# Minibinder design against a Methylobacteriaceae glycoside hydrolase

The starting design was an 83-residue, three-helix minibinder that laid its first two helices against a Methylobacteriaceae glycoside hydrolase. All structures and binding effects described here were computed, not measured.

Target sequence, possibly a single domain: MIERAGFLAGLRRRPYDPVTFNCWHAASLIERELFGRALPLVEIEGMGFRDRVEAFRSHPERRTWREISAPIDGAFVLMGRARGREHHCGVWLAEGGGRIWHGDTPHGVIDDFPLELAQSRRWRLSYHFPV

Starting binder: MKELNDEEIKEIRNVVIAVLEEAFFPHQALVDKNGGSPESEELWRELVRILKSIKEARDEESFAIALEEVKKLAEAIEKQLSQ

Binder helix 1 ran from the target's G96–G97 loop, past F113 and P114, to the strand residues R124, L125 and Y127. Helix 2 lay along the target helix carrying L115, E116, A118 and Q119, while helix 3 stood clear. Each step mutated the baseline, the best binder up to that point.

Step 1. E21→Q and Q28→E in helix 1 accompanied E75→A in helix 3. E21 had touched target F113, P114 and L115, Q28 had met R124 and L125, and E75 had no lasting contact. The variant was superior by the score and became the baseline. Q21 hydrogen-bonded to the target's G97 and G98 backbone, while E28 only grazed L125 and Y127. An amide can donate hydrogen bonds where a carboxylate cannot, a plausible but unisolated source of the gain.

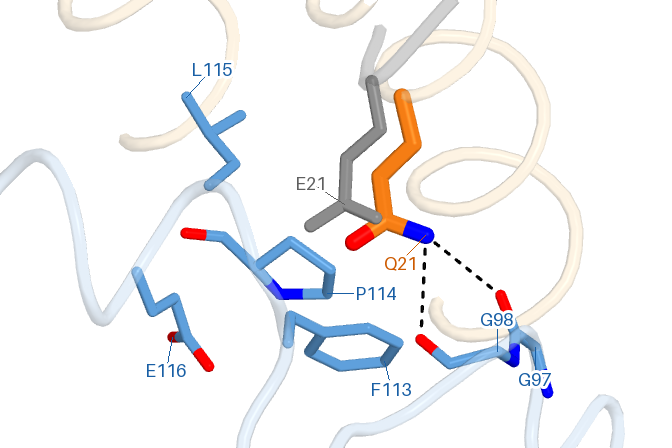
E21→Q near target G97, G98, F113 and P114, with the old side chain gray, the new one orange and target residues blue. Throughout, dashed lines are the polar contacts of just the one model drawn; the text goes by what most predictions agree on, which may be fewer bonds.

Step 2. F24→H replaced a helix 1 ring resting on target P114, L115 and A118. Predicted binding was much weaker. H24 kept only L115, suggesting that a smaller, polar ring covered this nonpolar patch poorly.

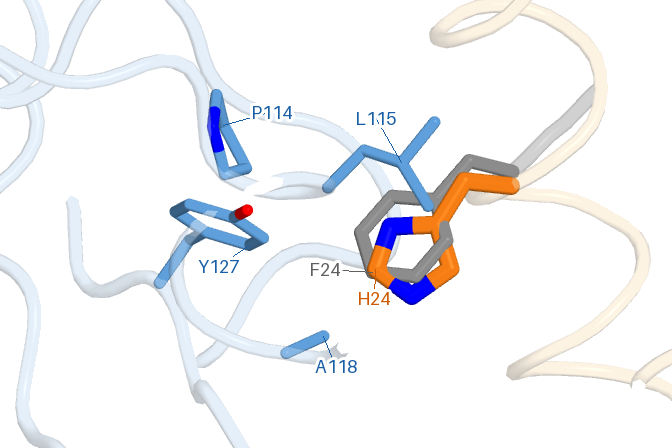
F24→H beside target P114, L115 and A118.

Step 3. A18→L, F24→Y, D32→W and K55→N altered, respectively, contacts with target G97 and the P114 patch and salt bridges to R124 and E116. The set was predicted to be strongly deleterious. No reliable binding mode emerged, leaving crowding and lost charge pairs as possible causes.

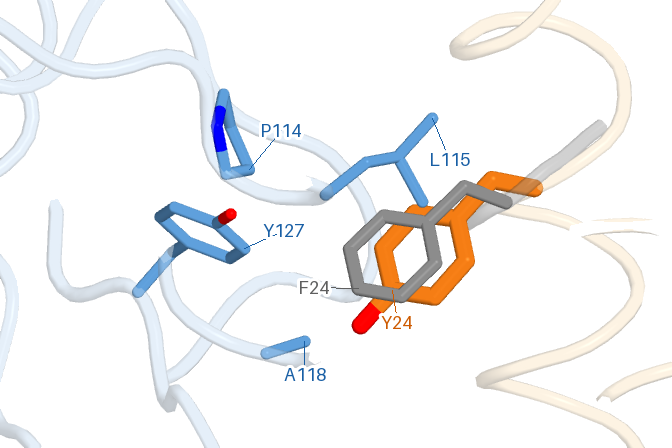
F24→Y beside target P114, L115 and A118.

Step 4. Q21→A, L43→F, L51→M and D59→S came together. Q21 had bonded to the target's glycine loop and L51 had touched its L115; the others lacked steady contacts. The variant was far inferior by the score, and its placement was uncertain. Alanine cannot make the glutamine's side-chain hydrogen bonds, which may have contributed.

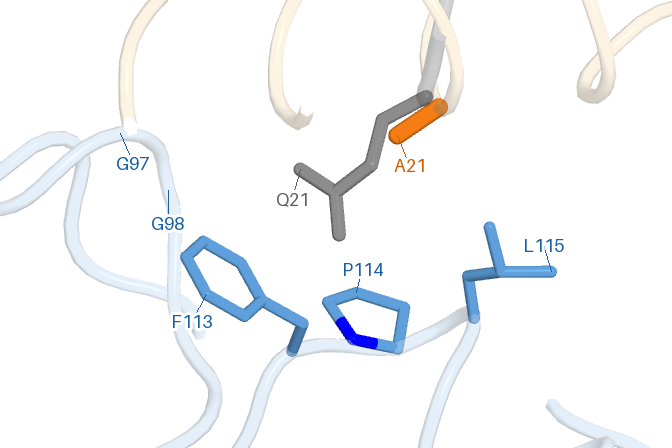
Q21→A, overlaid on the earlier pose, near target G97, G98 and F113.

Step 5. Q21→K, F25→I, E28→A and D32→K changed helix 1 positions facing, in turn, the target's glycine loop, its A70/P71/Y127 surface, L125 and R124. They were predicted to destabilize the complex severely, and no dependable pose was found. Lysine facing target R124 could have been repulsive, among several possible causes.

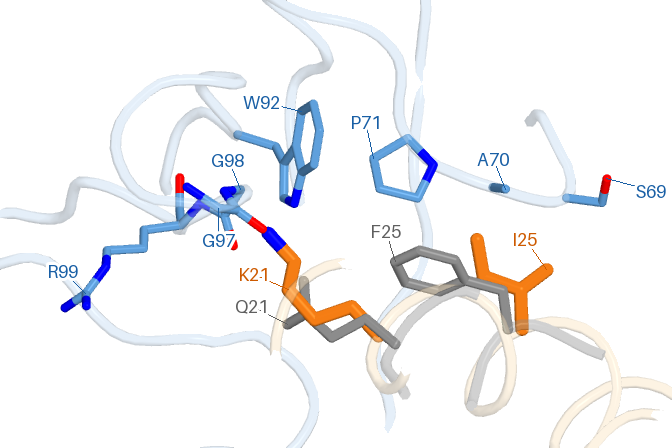
Q21→K and F25→I, overlaid on the earlier pose, near target A70, P71, G97 and G98.

Step 6. A18→V, F25→M, E28→K and D32→E involved residues lying against target G97, P71, Y127 and R124, respectively. Predicted binding fell sharply. The binder could not be placed with confidence, so losing the F25 ring was only one candidate explanation.

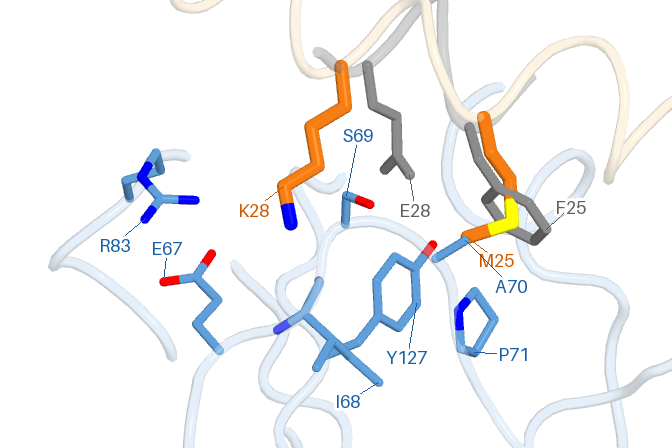
F25→M and E28→K, overlaid on the earlier pose, near target A70, P71 and Y127.

Step 7. Q21→M alone changed the residue bonded to the backbone of target G97 and G98. It was predicted to be highly deleterious and gave no trustworthy pose. Methionine has similar reach but no amide, implying that this position needed polar bonding as well as bulk.

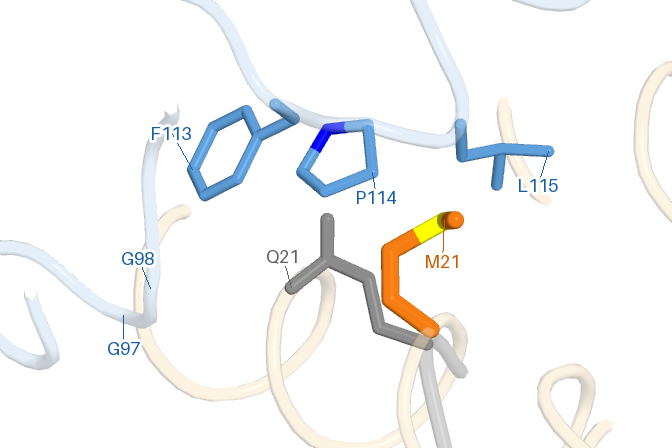
Q21→M, overlaid on the earlier pose, near target G97, G98 and P114.

Step 8. D32→N neutralized the helix 1 residue salt-bridged to target R124. The mutation was predicted to stabilize the complex and joined the baseline. N32 hydrogen-bonded to the same arginine, and binder N14 regained contact with target F113. The charge was evidently dispensable, though the contacts did not clearly explain the gain.

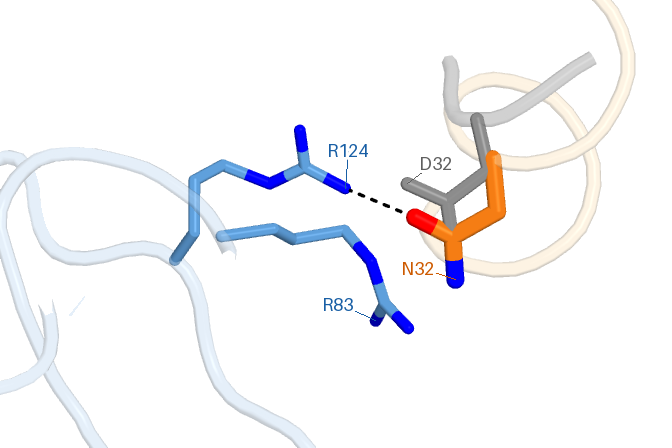
D32→N beside target R83 and R124.

Step 9. F24→I and F25→Y changed the rings flanking target P114, and N32→W replaced the partner of target R124. By the score, the result was far inferior. Without a credible pose, altered ring packing could not be distinguished from added bulk at position 32 as the cause.

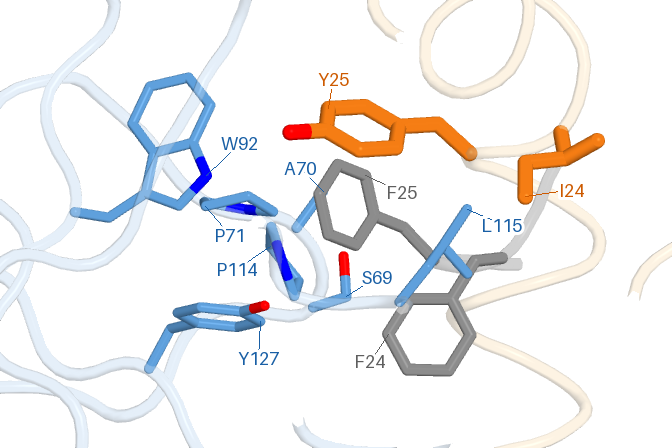
F24→I and F25→Y near target P71, P114, L115 and Y127.

Step 10. N14→D, F25→I, L47→F and K55→Y spanned both interface helices. The old residues had hydrogen-bonded to target R99, packed against P71 and L115, and paired with E116, respectively. Much weaker binding was predicted. The arrangement was unresolved, although tyrosine could not have kept the lysine's salt bridge.

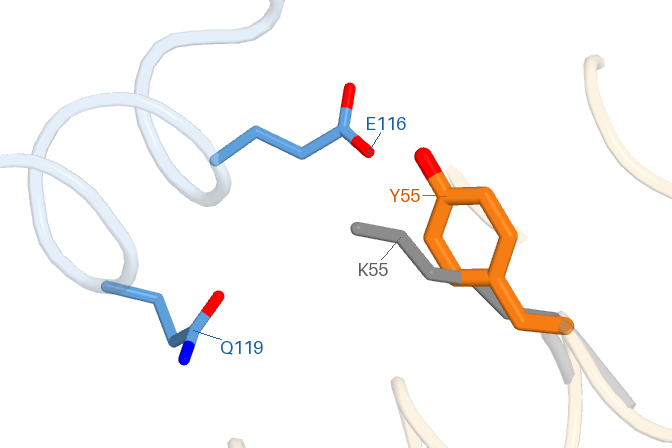
K55→Y, overlaid on the earlier pose, near target E116 and Q119.

Step 11. F24→Y, F25→S and V31→I changed both rings around target P114 and a valine that brushed target R124. The combination was predicted to destabilize the complex greatly. Y24 touched only target L115, while S25 and I31 made no lasting contact. Binder N14 and E28 also lost hydrogen bonds to target R99 and Y127. Reduced nonpolar packing probably let helix 1 shift.

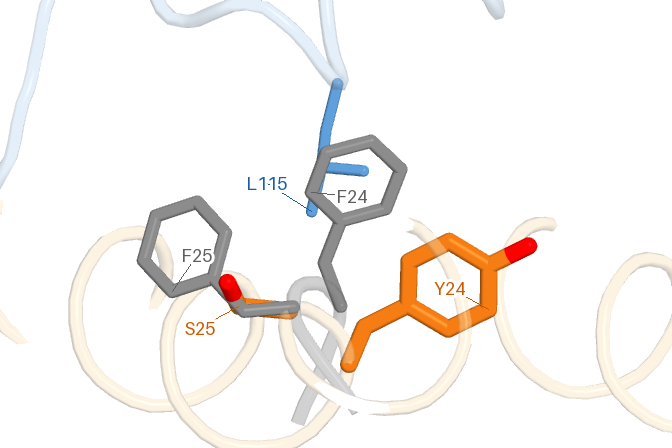
F24→Y and F25→S near target L115, with the old binder overlaid on the new pose.

Step 12. E11→T and R13→Q, at helix 1 positions without steady contacts, accompanied Q21→A at the target's glycine loop and L51→M at its L115 and Q119. The variant scored as markedly inferior and had no reliable pose. Removing the Q21 amide was again a plausible cause.

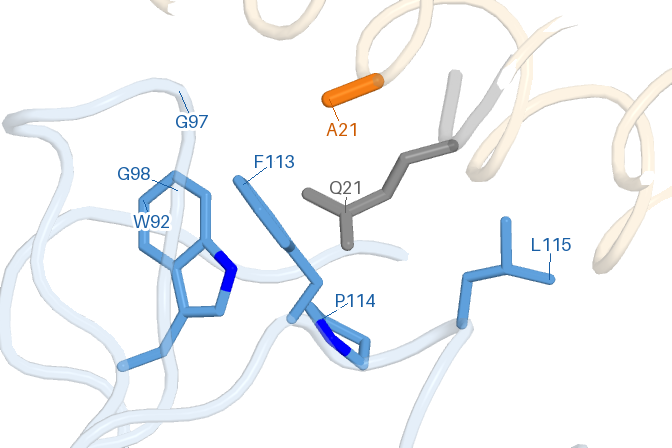
Q21→A near target G97, G98, F113 and P114.

Step 13. Q21→A and L51→M were combined with W44→F, at a helix 2 residue covering target L115, A118 and Q119. Predicted binding was far weaker. F44 kept those partners and M51 touched target L115 and E116, but A21 lost steady contact. The hydrogen bonds to target R99 and Y127 also disappeared, suggesting that helix 1 had loosened.

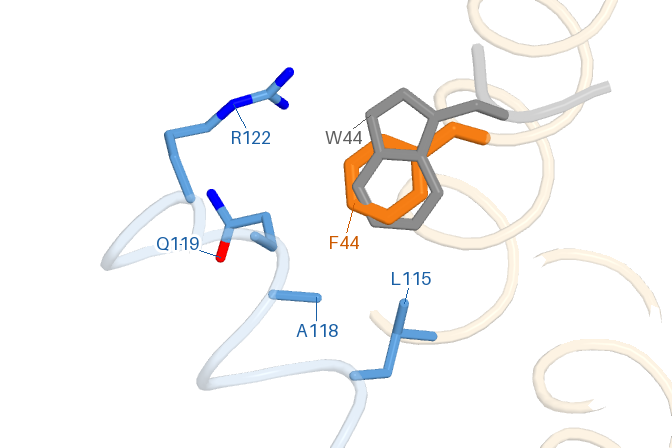
W44→F beside target L115, A118 and Q119.

Step 14. W44→F and L51→M, both over target L115 and Q119, came with R13→Q and A74→K, at positions lacking steady contacts. The set was predicted to be beneficial, and all four entered the baseline. F44 preserved the tryptophan's contacts, while M51 packed against target F113 and L115. No single mutation could be credited, but the contrast with step 13 pointed to Q21→A as the likely liability there.

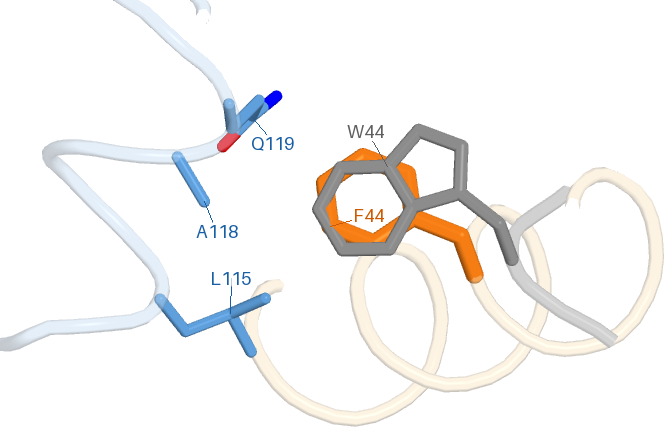
W44→F against target L115, A118 and Q119.

Step 15. A75→E restored the original residue at a helix 3 position away from the target. It was predicted to be neutral and was not kept. E75 made no steady contact either, suggesting that this position had contributed little in step 1.

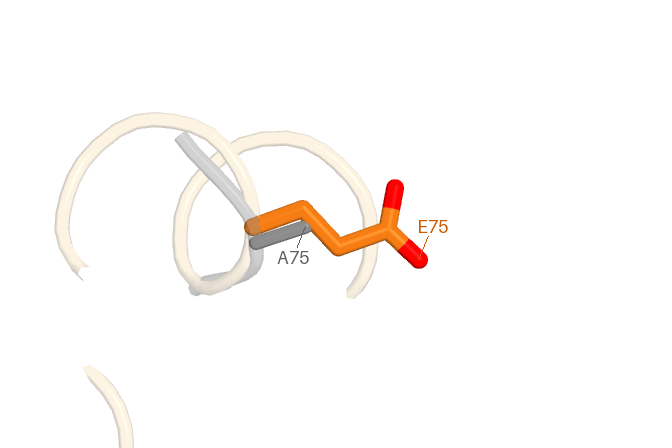
A75→E, with no target residue close enough to draw.

Step 16. F44→L removed the ring over target L115, A118 and Q119. The variant was inferior by the score. L44 only skimmed those residues, and binder N32 traded its hydrogen bond to target R124 for one to the L125 backbone. Leucine was probably too small to cover a surface that both aromatic residues had reached.

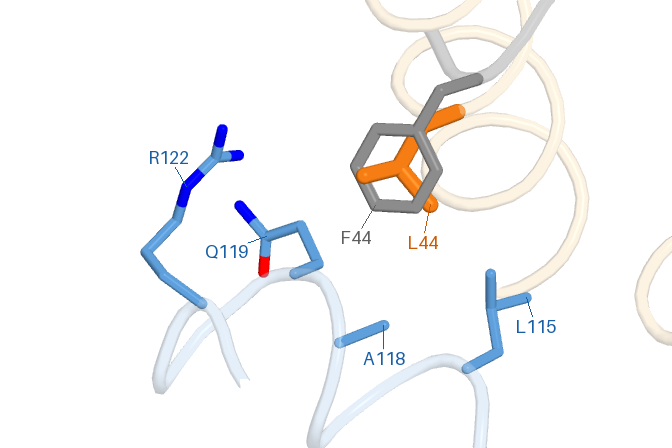
F44→L beside target L115, A118 and Q119.

Step 17. N14→H, I17→H, F25→I and V31→Q altered helix 1 residues meeting target R99, F113, the P71/Y127 surface and R124, respectively. The effect was predicted to be strongly deleterious. H14 no longer bonded to target R99, H17 still touched F113, I25 kept only A70 and P71, and Q31 had no stable partner. Binder Q21 and E28 lost their hydrogen bonds too, so the penalty may have been spread along the helix.

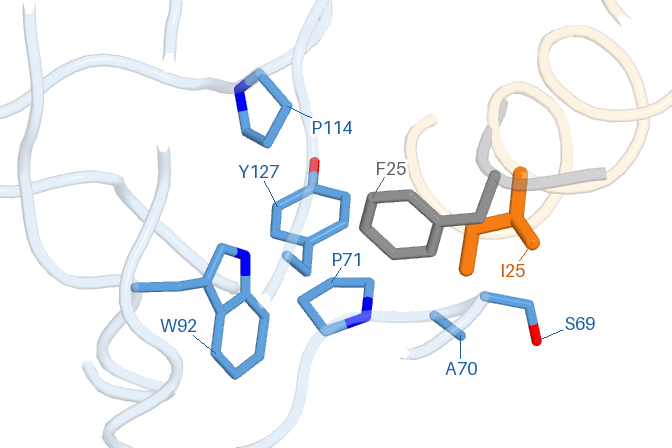
F25→I near target A70, P71, P114 and Y127.

The best design came from step 14 and carried R13→Q, E21→Q, Q28→E, D32→N, W44→F, L51→M, A74→K and E75→A. It was far superior to the start by the score, with a confidently predicted interface.

Final binder: MKELNDEEIKEIQNVVIAVLQEAFFPHEALVNKNGGSPESEELFRELVRIMKSIKEARDEESFAIALEEVKKLKAAIEKQLSQ

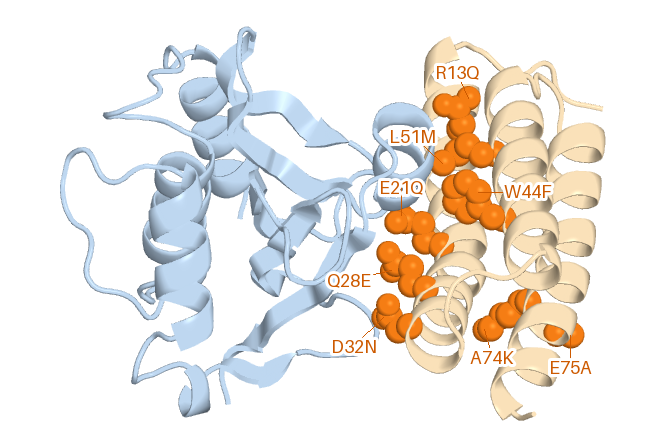
The final complex, with the target pale blue, the binder pale orange and side chains that differ from the start as orange spheres.

The predictions favored a binder that covered the target's F113–A118 patch with nonpolar side chains and hydrogen-bonded around its edges. Single mutations supported binder Q21 for the glycine-loop backbone, F24 over target P114, L115 and A118, an aromatic residue at 44 over the target helix, and neutral N32 opposite target R124. Binder F25, against target A70, P71 and Y127, also appeared worth keeping, although it was only ever changed in combination.

With less direct support, binder I17, L20, L47, V48 and M51 completed the packing, while N14, E28 and K55 paired with target R99, Y127 and E116. The predictions argued against nonpolar residues or lysine at binder position 21, histidine at 24, leucine at 44, and probably any replacement of the two helix 1 phenylalanines that reduced their nonpolar coverage.